# Shaping a minibinder for a Psychrobacter VRR-NUC protein

The target is a VRR-NUC domain-containing protein from Psychrobacter, possibly just one domain of it: MPAKSEDDIQISIIKWAVLQKYKGRTLDYYIVHVPNGGYRKGREGAKLKRMGVQAGYPDLILDIPKGGYHGLRIELKKPKGSVTRDNQKQRIAALIDEGYYAEVCKGFQDTTQTIKRYMAGELLITDKQGEYCD

The starting design is a helical minibinder of 73 residues: EAREARAAVKNPAAARRLLEKLERKARESGNTSSDVRRQLRLFRKLVRKLEKGKKISETYAFRVAMQLFALLQ

Co-folded model of the target and the binder:
Amino acid sequence: MPAKSEDDIQISIIKWAVLQKYKGRTLDYYIVHVPNGGYRKGREGAKLKRMGVQAGYPDLILDIPKGGYHGLRIELKKPKGSVTRDNQKQRIAALIDEGYYAEVCKGFQDTTQTIKRYMAGELLITDKQGEYCD
Amino acid sequence: EAREARAAVKNPAAARRLLEKLERKARESGNTSSDVRRQLRLFRKLVRKLEKGKKISETYAFRVAMQLFALLQ
């Protein structure tokens, strides 16, 4: 069986977020997908770049401040065989320096548990985050 | 608490003093949770880097210190 793609995992996360209540709305209202992974060629790719598409930026933005953080930024990865690229690490480090919680999450469970802990104000800084900032 | 954490991320002596304070608070409270132990290890590592003159992320270090204050309340 083929493993779920990152896109499929992200769709599942959004379906989950639609079910999570927050201040009279659902969490998906506050989650933004950053479409940095699409294949674009020629004039379309150049236009997207001029519009500010940022390679390596984390896939998911959660725009709710919690636990003293300005927001949550998630680089979504498949559970196995995935590699975090240097530009992704650099983006994560920069976001941490600006007061966001930024992290790599691997798979549906890791991501939804991270979001739940973030919303509860219980998410602790990790050694891995420190490695990005080295 | 926040003032102490801000000073600690810029000054090795202040960082060492804060680490010693947090280690005392953990001993006095009897808090042996894995979260406390892990966050103390992270902060100890940061203090050592600062003492060696290595560059650290001040925001990352500040967060570790503030989370230790909260865990040890």

The site combines two target loops, around Tyr69 and from Leu123 to Thr126, with nearby helical residues including Asp97 and Asp127. The binder approaches with helices 3 and 4 and the loop between them. All structures and binding effects described here are computed, not measured in a laboratory.

Each candidate changes the binder and is compared with the best design so far.

## The outer helices and the Asp97 edge

What does Ala14Lys do in helix 2?

Prediction: The change is predicted to be neutral. Neither alanine nor lysine keeps steady contact with the target, so the added charge has no evident partner. The starting design stays.

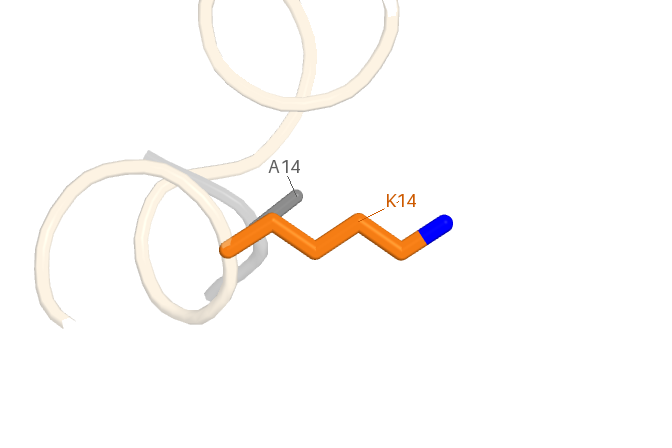
Ala14Lys, with no target residue near enough to draw; close-ups show the old side chain in gray, the new one in orange and target residues in blue. Each close-up shows one of several predicted models, with close polar atoms joined by dashes; the text goes by what most predictions agree on, which may be fewer bonds.

How about Ala2Glu, in helix 1?

Prediction: The calculation has no real preference, and the change is not kept. This position also makes no lasting contact with the target, before or after.

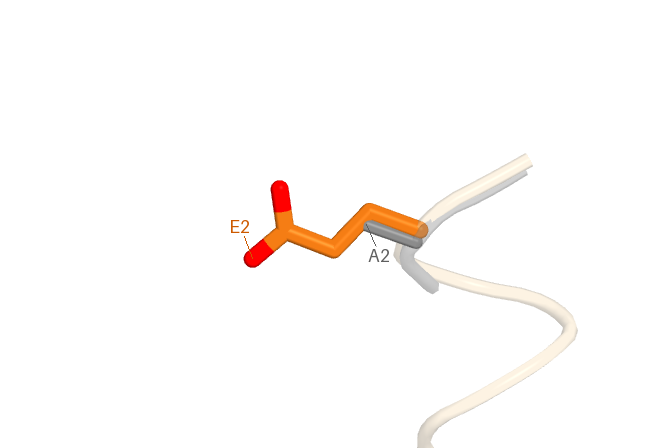
Ala2Glu, with no target residue close enough to show.

What happens with Ser57Arg, in the loop before helix 4?

Prediction: The score is about level. Serine hydrogen-bonds to the target's Asp97 and rests against its Cys133. Arginine instead forms a salt bridge with Asp97 and hydrogen-bonds to the target backbone at Ala93 and Gln129. The new contacts may merely replace the old ones in value, and serine stays.

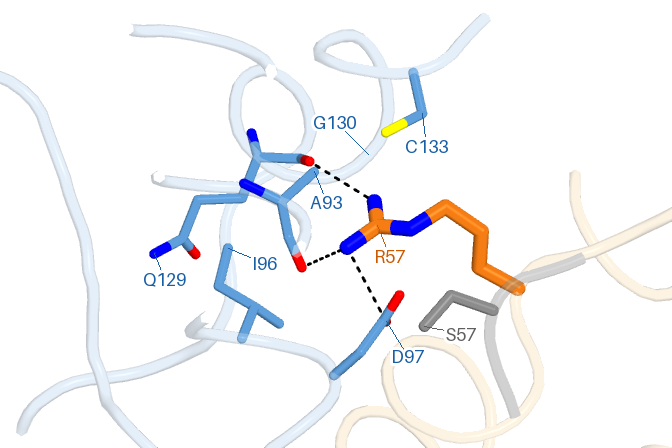
Ser57Arg with the target's Ala93, Asp97, Gln129 and Cys133.

How do Ala2Glu, Thr32Asp, Thr59Ser and Arg63Phe fare together?

Prediction: This candidate is favored by the calculation and becomes the best design so far, carrying all four changes forward. Glu2 and the loop residue Asp32 make no steady target contact. In helix 4, Ser59 still lies against the target's Asp97, but its hydrogen bond moves from that residue's backbone to Ile96's. Phe63 gives up arginine's hydrogen bond to the target's Gly68 backbone and spreads across Gly68, Tyr69, Gly99 and Ile125.

A flat ring plausibly suits a surface where glycines leave the backbone exposed. Still, only Ala2Glu has been tested alone, to no effect, so no single change earns the credit.

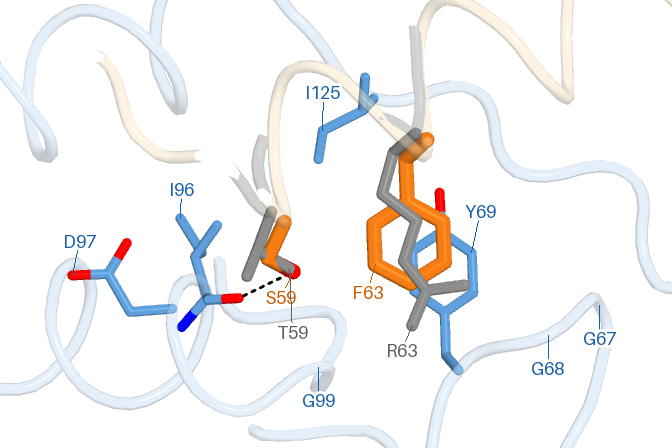
Arg63Phe and Thr59Ser with the target's Gly68, Tyr69, Ile96, Asp97, Gly99 and Ile125.

## Across the faces of helices 3 and 4

What comes of Lys49Trp, in helix 3?

Prediction: It is inferior by the score and is dropped. Lysine forms a salt bridge with the target's Asp134, whereas tryptophan finds no steady partner. The binder's Gln39 and Phe63 also lose contacts with the target's Ile125. This edge of the site seems to suit a positive charge better than a large ring.

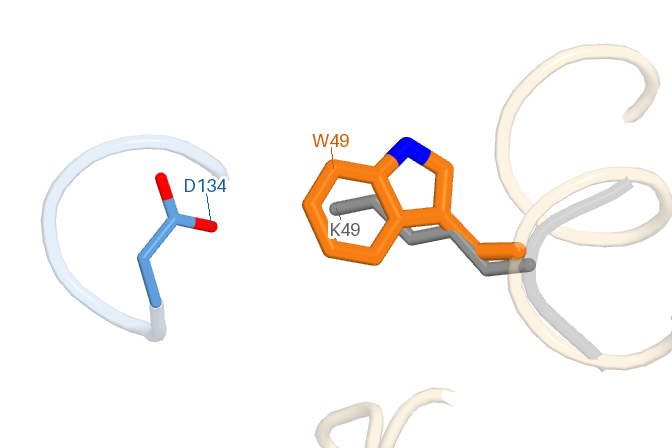
Lys49Trp with the target's Asp134.

What if Lys49Arg, Ser59Glu, Phe63Leu and Gln67Met are combined?

Prediction: The set is strongly disfavored by the calculation and is discarded. The binder can no longer be placed with confidence, so its new contacts are unknown. Arginine preserves the charge at 49, but glutamate brings an acid near the target's Asp97, leucine removes a ring, and methionine cannot reproduce Gln67's hydrogen bonds to the target's Tyr69 and Ile125. Any of these could contribute.

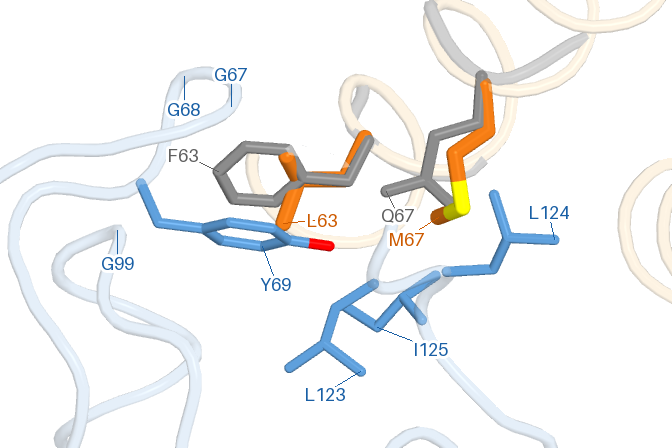
Phe63Leu and Gln67Met laid onto the earlier design's pose, with the target's Gly68, Tyr69, Leu124 and Ile125.

Where does Gln39Tyr, in helix 3, leave the design?

Prediction: The change is predicted to be highly deleterious, and glutamine stays. In the best design so far, Gln39 leans on the target's Leu124 and hydrogen-bonds to the backbone of its Ile125. Tyrosine yields no reliable model of the complex, perhaps because a rigid ring needs too much room beside this loop.

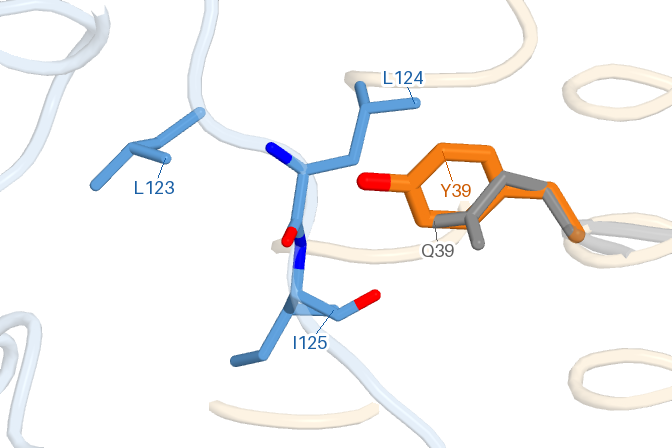
Gln39Tyr overlaid on the earlier pose, beside the target's Leu123, Leu124 and Ile125.

What is the effect of Tyr60Gln, in helix 4?

Prediction: This candidate is far inferior by the score and is set aside. Tyr60 lies against the target's Ile125, Gln129 and Gly130 and hydrogen-bonds to the Thr126 backbone. Glutamine can form hydrogen bonds too, but lacks the ring's breadth and reach, which may be why the binder's position becomes uncertain.

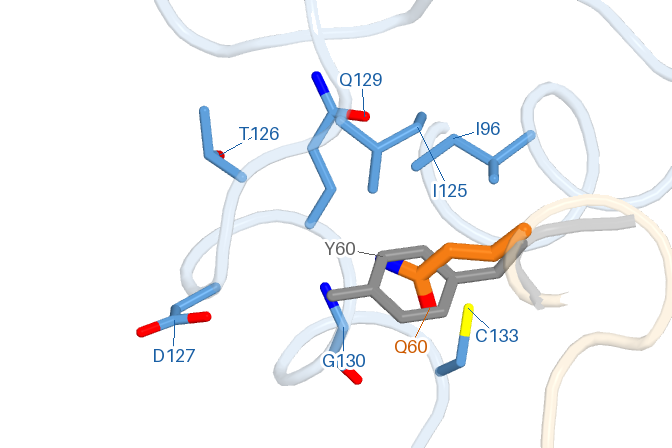
Tyr60Gln with the target's Ile125, Thr126, Gln129 and Gly130.

How does Ser59Asp fare, one residue earlier?

Prediction: The calculation disfavors it heavily, so serine remains. Ser59 hydrogen-bonds to the target's Ile96 backbone and touches its Asp97. Aspartate normally cannot donate a hydrogen bond from its side chain, and it would bring like charges together. No dependable pose emerges, but this reasoning also fits the earlier candidate containing Ser59Glu.

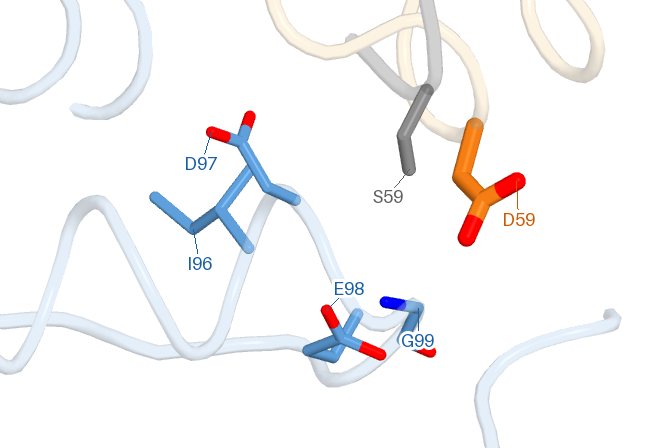
Ser59Asp with the target's Ile96, Asp97, Glu98 and Gly99.

And Gln39Phe, back in helix 3?

Prediction: It too is predicted to be severely deleterious and is not kept. No trustworthy arrangement replaces glutamine's contacts with the target's Leu124 and Ile125. Since phenylalanine and tyrosine fare alike, their shared ring is a likelier obstacle than tyrosine's hydroxyl.

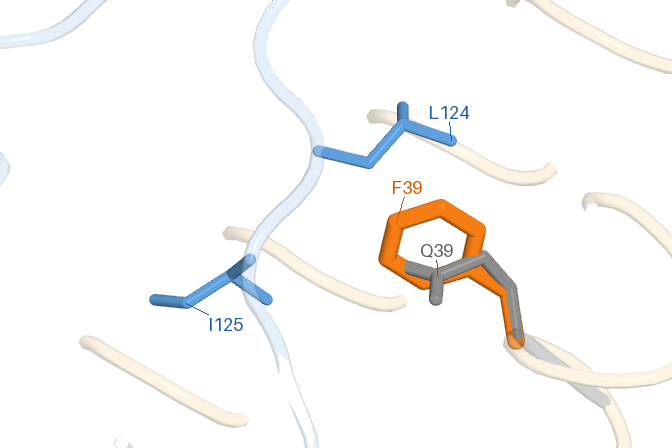
Gln39Phe placed on the earlier pose, next to the target's Leu124 and Ile125.

What do Arg38Val, Lys49Gln, Tyr60Ile and Gln67Lys do as a group?

Prediction: The group is much inferior by the score, and none of it carries forward. Arg38 only grazes the target's Leu124 and Asp127 at this stage. The other changes remove the charge facing the target's Asp134, the ring beside its Gly130 and the amide bonded to its Tyr69. With the binding mode unresolved, their shares of the loss cannot be separated.

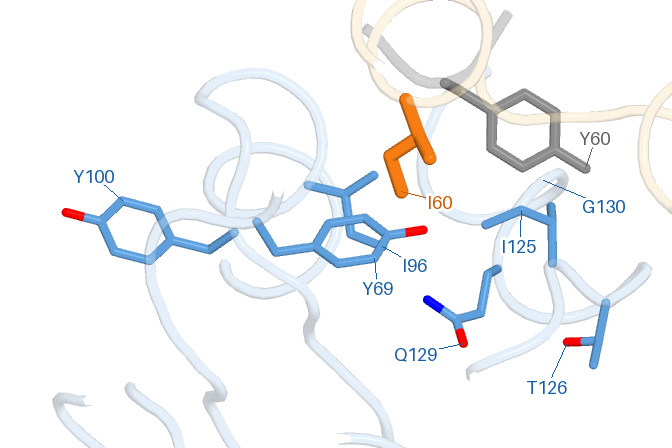
Tyr60Ile with the target's Ile125, Thr126, Gln129 and Gly130.

## Around the target's Ile125

What does Gln39Leu bring to helix 3?

Prediction: The change is predicted to be beneficial and joins the best design so far. Leucine gives up glutamine's backbone hydrogen bond and only brushes the target's Ile125. Elsewhere, the binder's Arg38 gains a salt bridge with the target's Asp127 and Gln67 packs against Ile125, while Phe63 loses touch with the target's Gly99 and Ile125.

The benefit may come from letting neighbors settle differently. It also suggests that the aromatic residues suffer here from their size or shape, since leucine cannot make the lost hydrogen bond either.

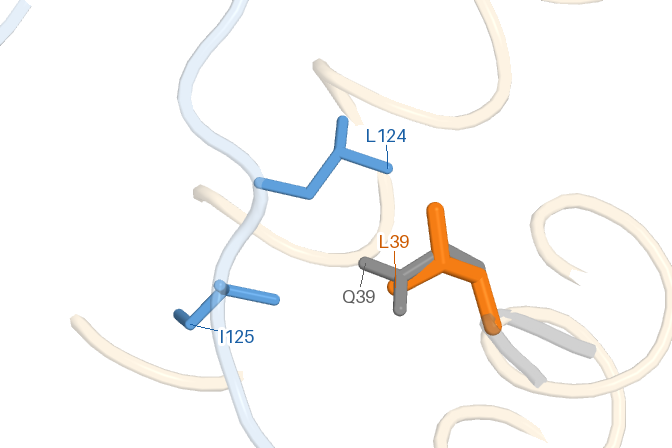
Gln39Leu with the target's Leu124 and Ile125.

What about Tyr60Leu, in helix 4?

Prediction: The calculation strongly disfavors it, and tyrosine stays. Leucine is hydrophobic, but it is shorter and has no hydroxyl to offer the target's Thr126 backbone. As with glutamine, the complex cannot be modelled confidently. The position appears to need tyrosine's shape, its hydrogen bonding or both.

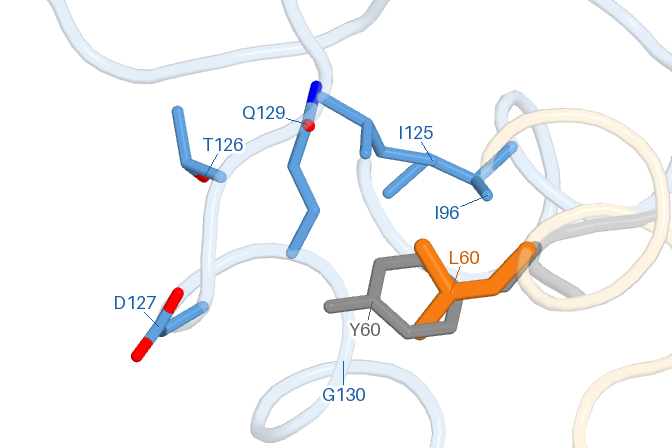
Tyr60Leu laid onto the earlier pose, with the target's Ile125, Thr126, Gln129 and Gly130.

How does Phe63Trp compare, a helical turn further on?

Prediction: Tryptophan is inferior by the score, by a wide margin, and is dropped. Phe63 rests on the target's Gly68 and Tyr69, while the variant has no convincing pose. The double ring may be too broad for this spot, so aromatic character alone does not seem sufficient.

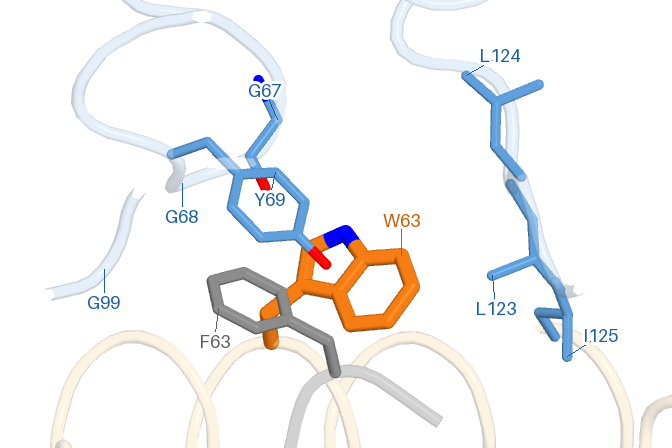
Phe63Trp with the target's Gly68, Tyr69, Gly99 and Ile125.

What follows from Arg38Ile, Leu39Val, Leu42Gln and Gln67Trp together?

Prediction: The combination is predicted to be very deleterious and is not adopted. Isoleucine cannot maintain Arg38's salt bridge to the target's Asp127, and tryptophan replaces an amide bonded to the target's Tyr69, Leu123 and Ile125. Positions 39 and 42 also lose their leucines. The resulting placement is too uncertain to single out a cause.

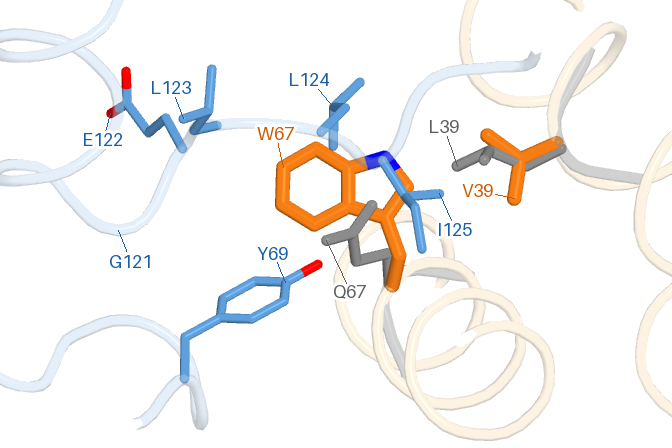
Gln67Trp and Leu39Val overlaid on the earlier pose, with the target's Tyr69, Leu123, Leu124 and Ile125.

What does Gln67Val do on its own, in helix 4?

Prediction: It is sharply disfavored by the calculation, so glutamine is retained. Gln67 links two target loops, hydrogen-bonding to Tyr69 in one and the Leu123 and Ile125 backbone in the other. Valine is short and nonpolar, and gives no credible pose. Losing this link could also help explain the candidates with methionine, lysine or tryptophan here.

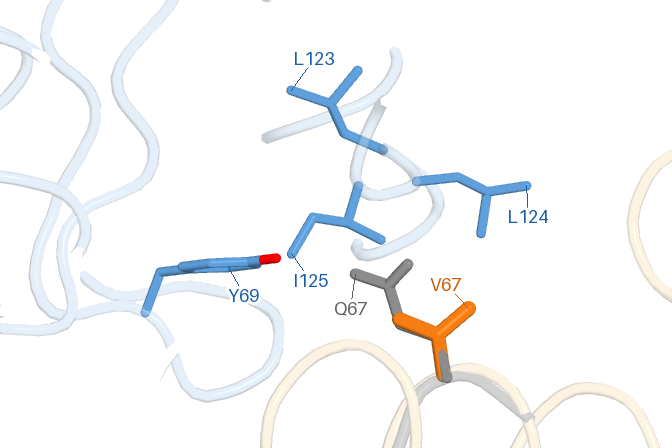
Gln67Val placed on the earlier pose, with the target's Tyr69, Leu123, Leu124 and Ile125.

How do Arg38Lys, Leu39Val, Leu42Met and Val64Leu work out?

Prediction: Together they are far inferior by the score and are left behind. Each looks conservative, yet the binder finds no well-defined position. Lysine may not match Arg38's hold on both the target's Asp127 and its Ile125 backbone, while the other changes reshape the hydrophobic surface facing those residues. Which matters most remains open.

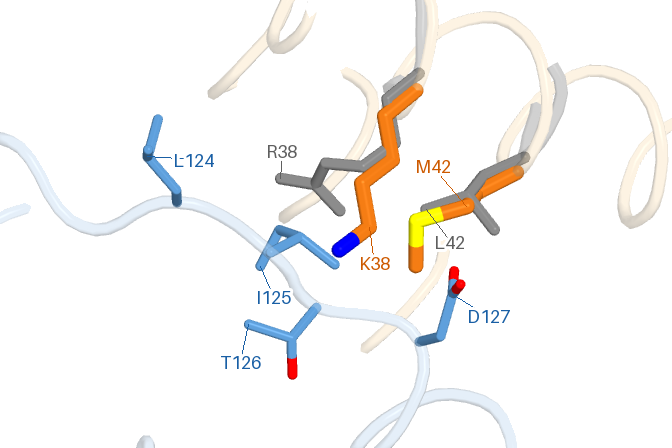
Arg38Lys and Leu42Met with the target's Leu124, Ile125, Thr126 and Asp127.

What is the result of Val64Ala, in helix 4?

Prediction: Alanine is favored by the calculation and is carried forward. Valine packs against the target's Ile125, which alanine hardly reaches, but the binder's Leu39 and Leu42 now close in on that residue. Arg38 loses its packing against the target's Asp127 while keeping the salt bridge, and Gln67 loses its Leu123 hydrogen bond and Ile125 packing. The smaller side chain may leave room for Ile125 to nestle against helix 3.

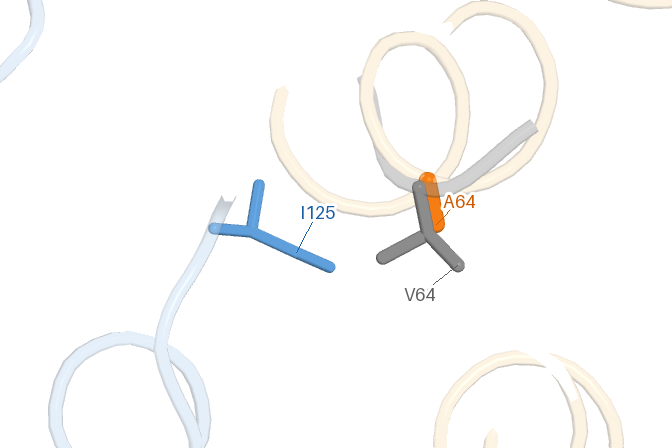
Val64Ala with the target's Ile125.

## What this target wants from a binder

The best design overall carries Ala2Glu, Thr32Asp, Gln39Leu, Thr59Ser, Arg63Phe and Val64Ala. It is predicted to be far superior to the start, with a confidently modelled interface.

Its sequence is: EEREARAAVKNPAAARRLLEKLERKARESGNDSSDVRRLLRLFRKLVRKLEKGKKISESYAFFAAMQLFALLQ

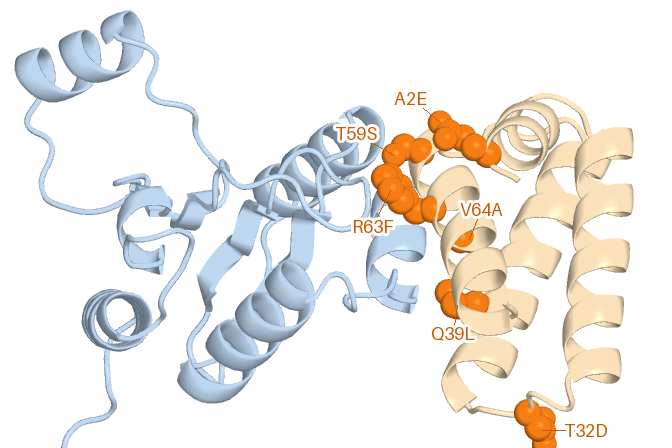
The whole final complex, with the target in pale blue, the binder in pale orange and side chains that differ from the start as orange spheres.

The predictions favor a closely fitted hydrophobic surface around the target's Ile125, made by the binder's Leu39, Leu42 and Tyr60, with a small alanine at 64. Tyr60 and Gln67 also hydrogen-bond to the target's backbone, and every candidate replacing either is strongly disfavored. Phenylalanine at 63 suits the patch formed by the target's Gly68 and Tyr69.

Around this center, the models pair positive charges with the target's acids: Arg38 and Arg41 with Asp127, and Lys49 with Asp134. Of these, only Lys49 is tested alone. Beside the target's Asp97, they favor a small, uncharged hydroxyl side chain at 59 and accept serine or arginine at 57.

The calculations argue against aromatic rings at 39, acids at 59 and tryptophan at 49 or 63. At 39 and 64, they favor a side chain that makes less contact itself, apparently because it lets its neighbors fit the target better.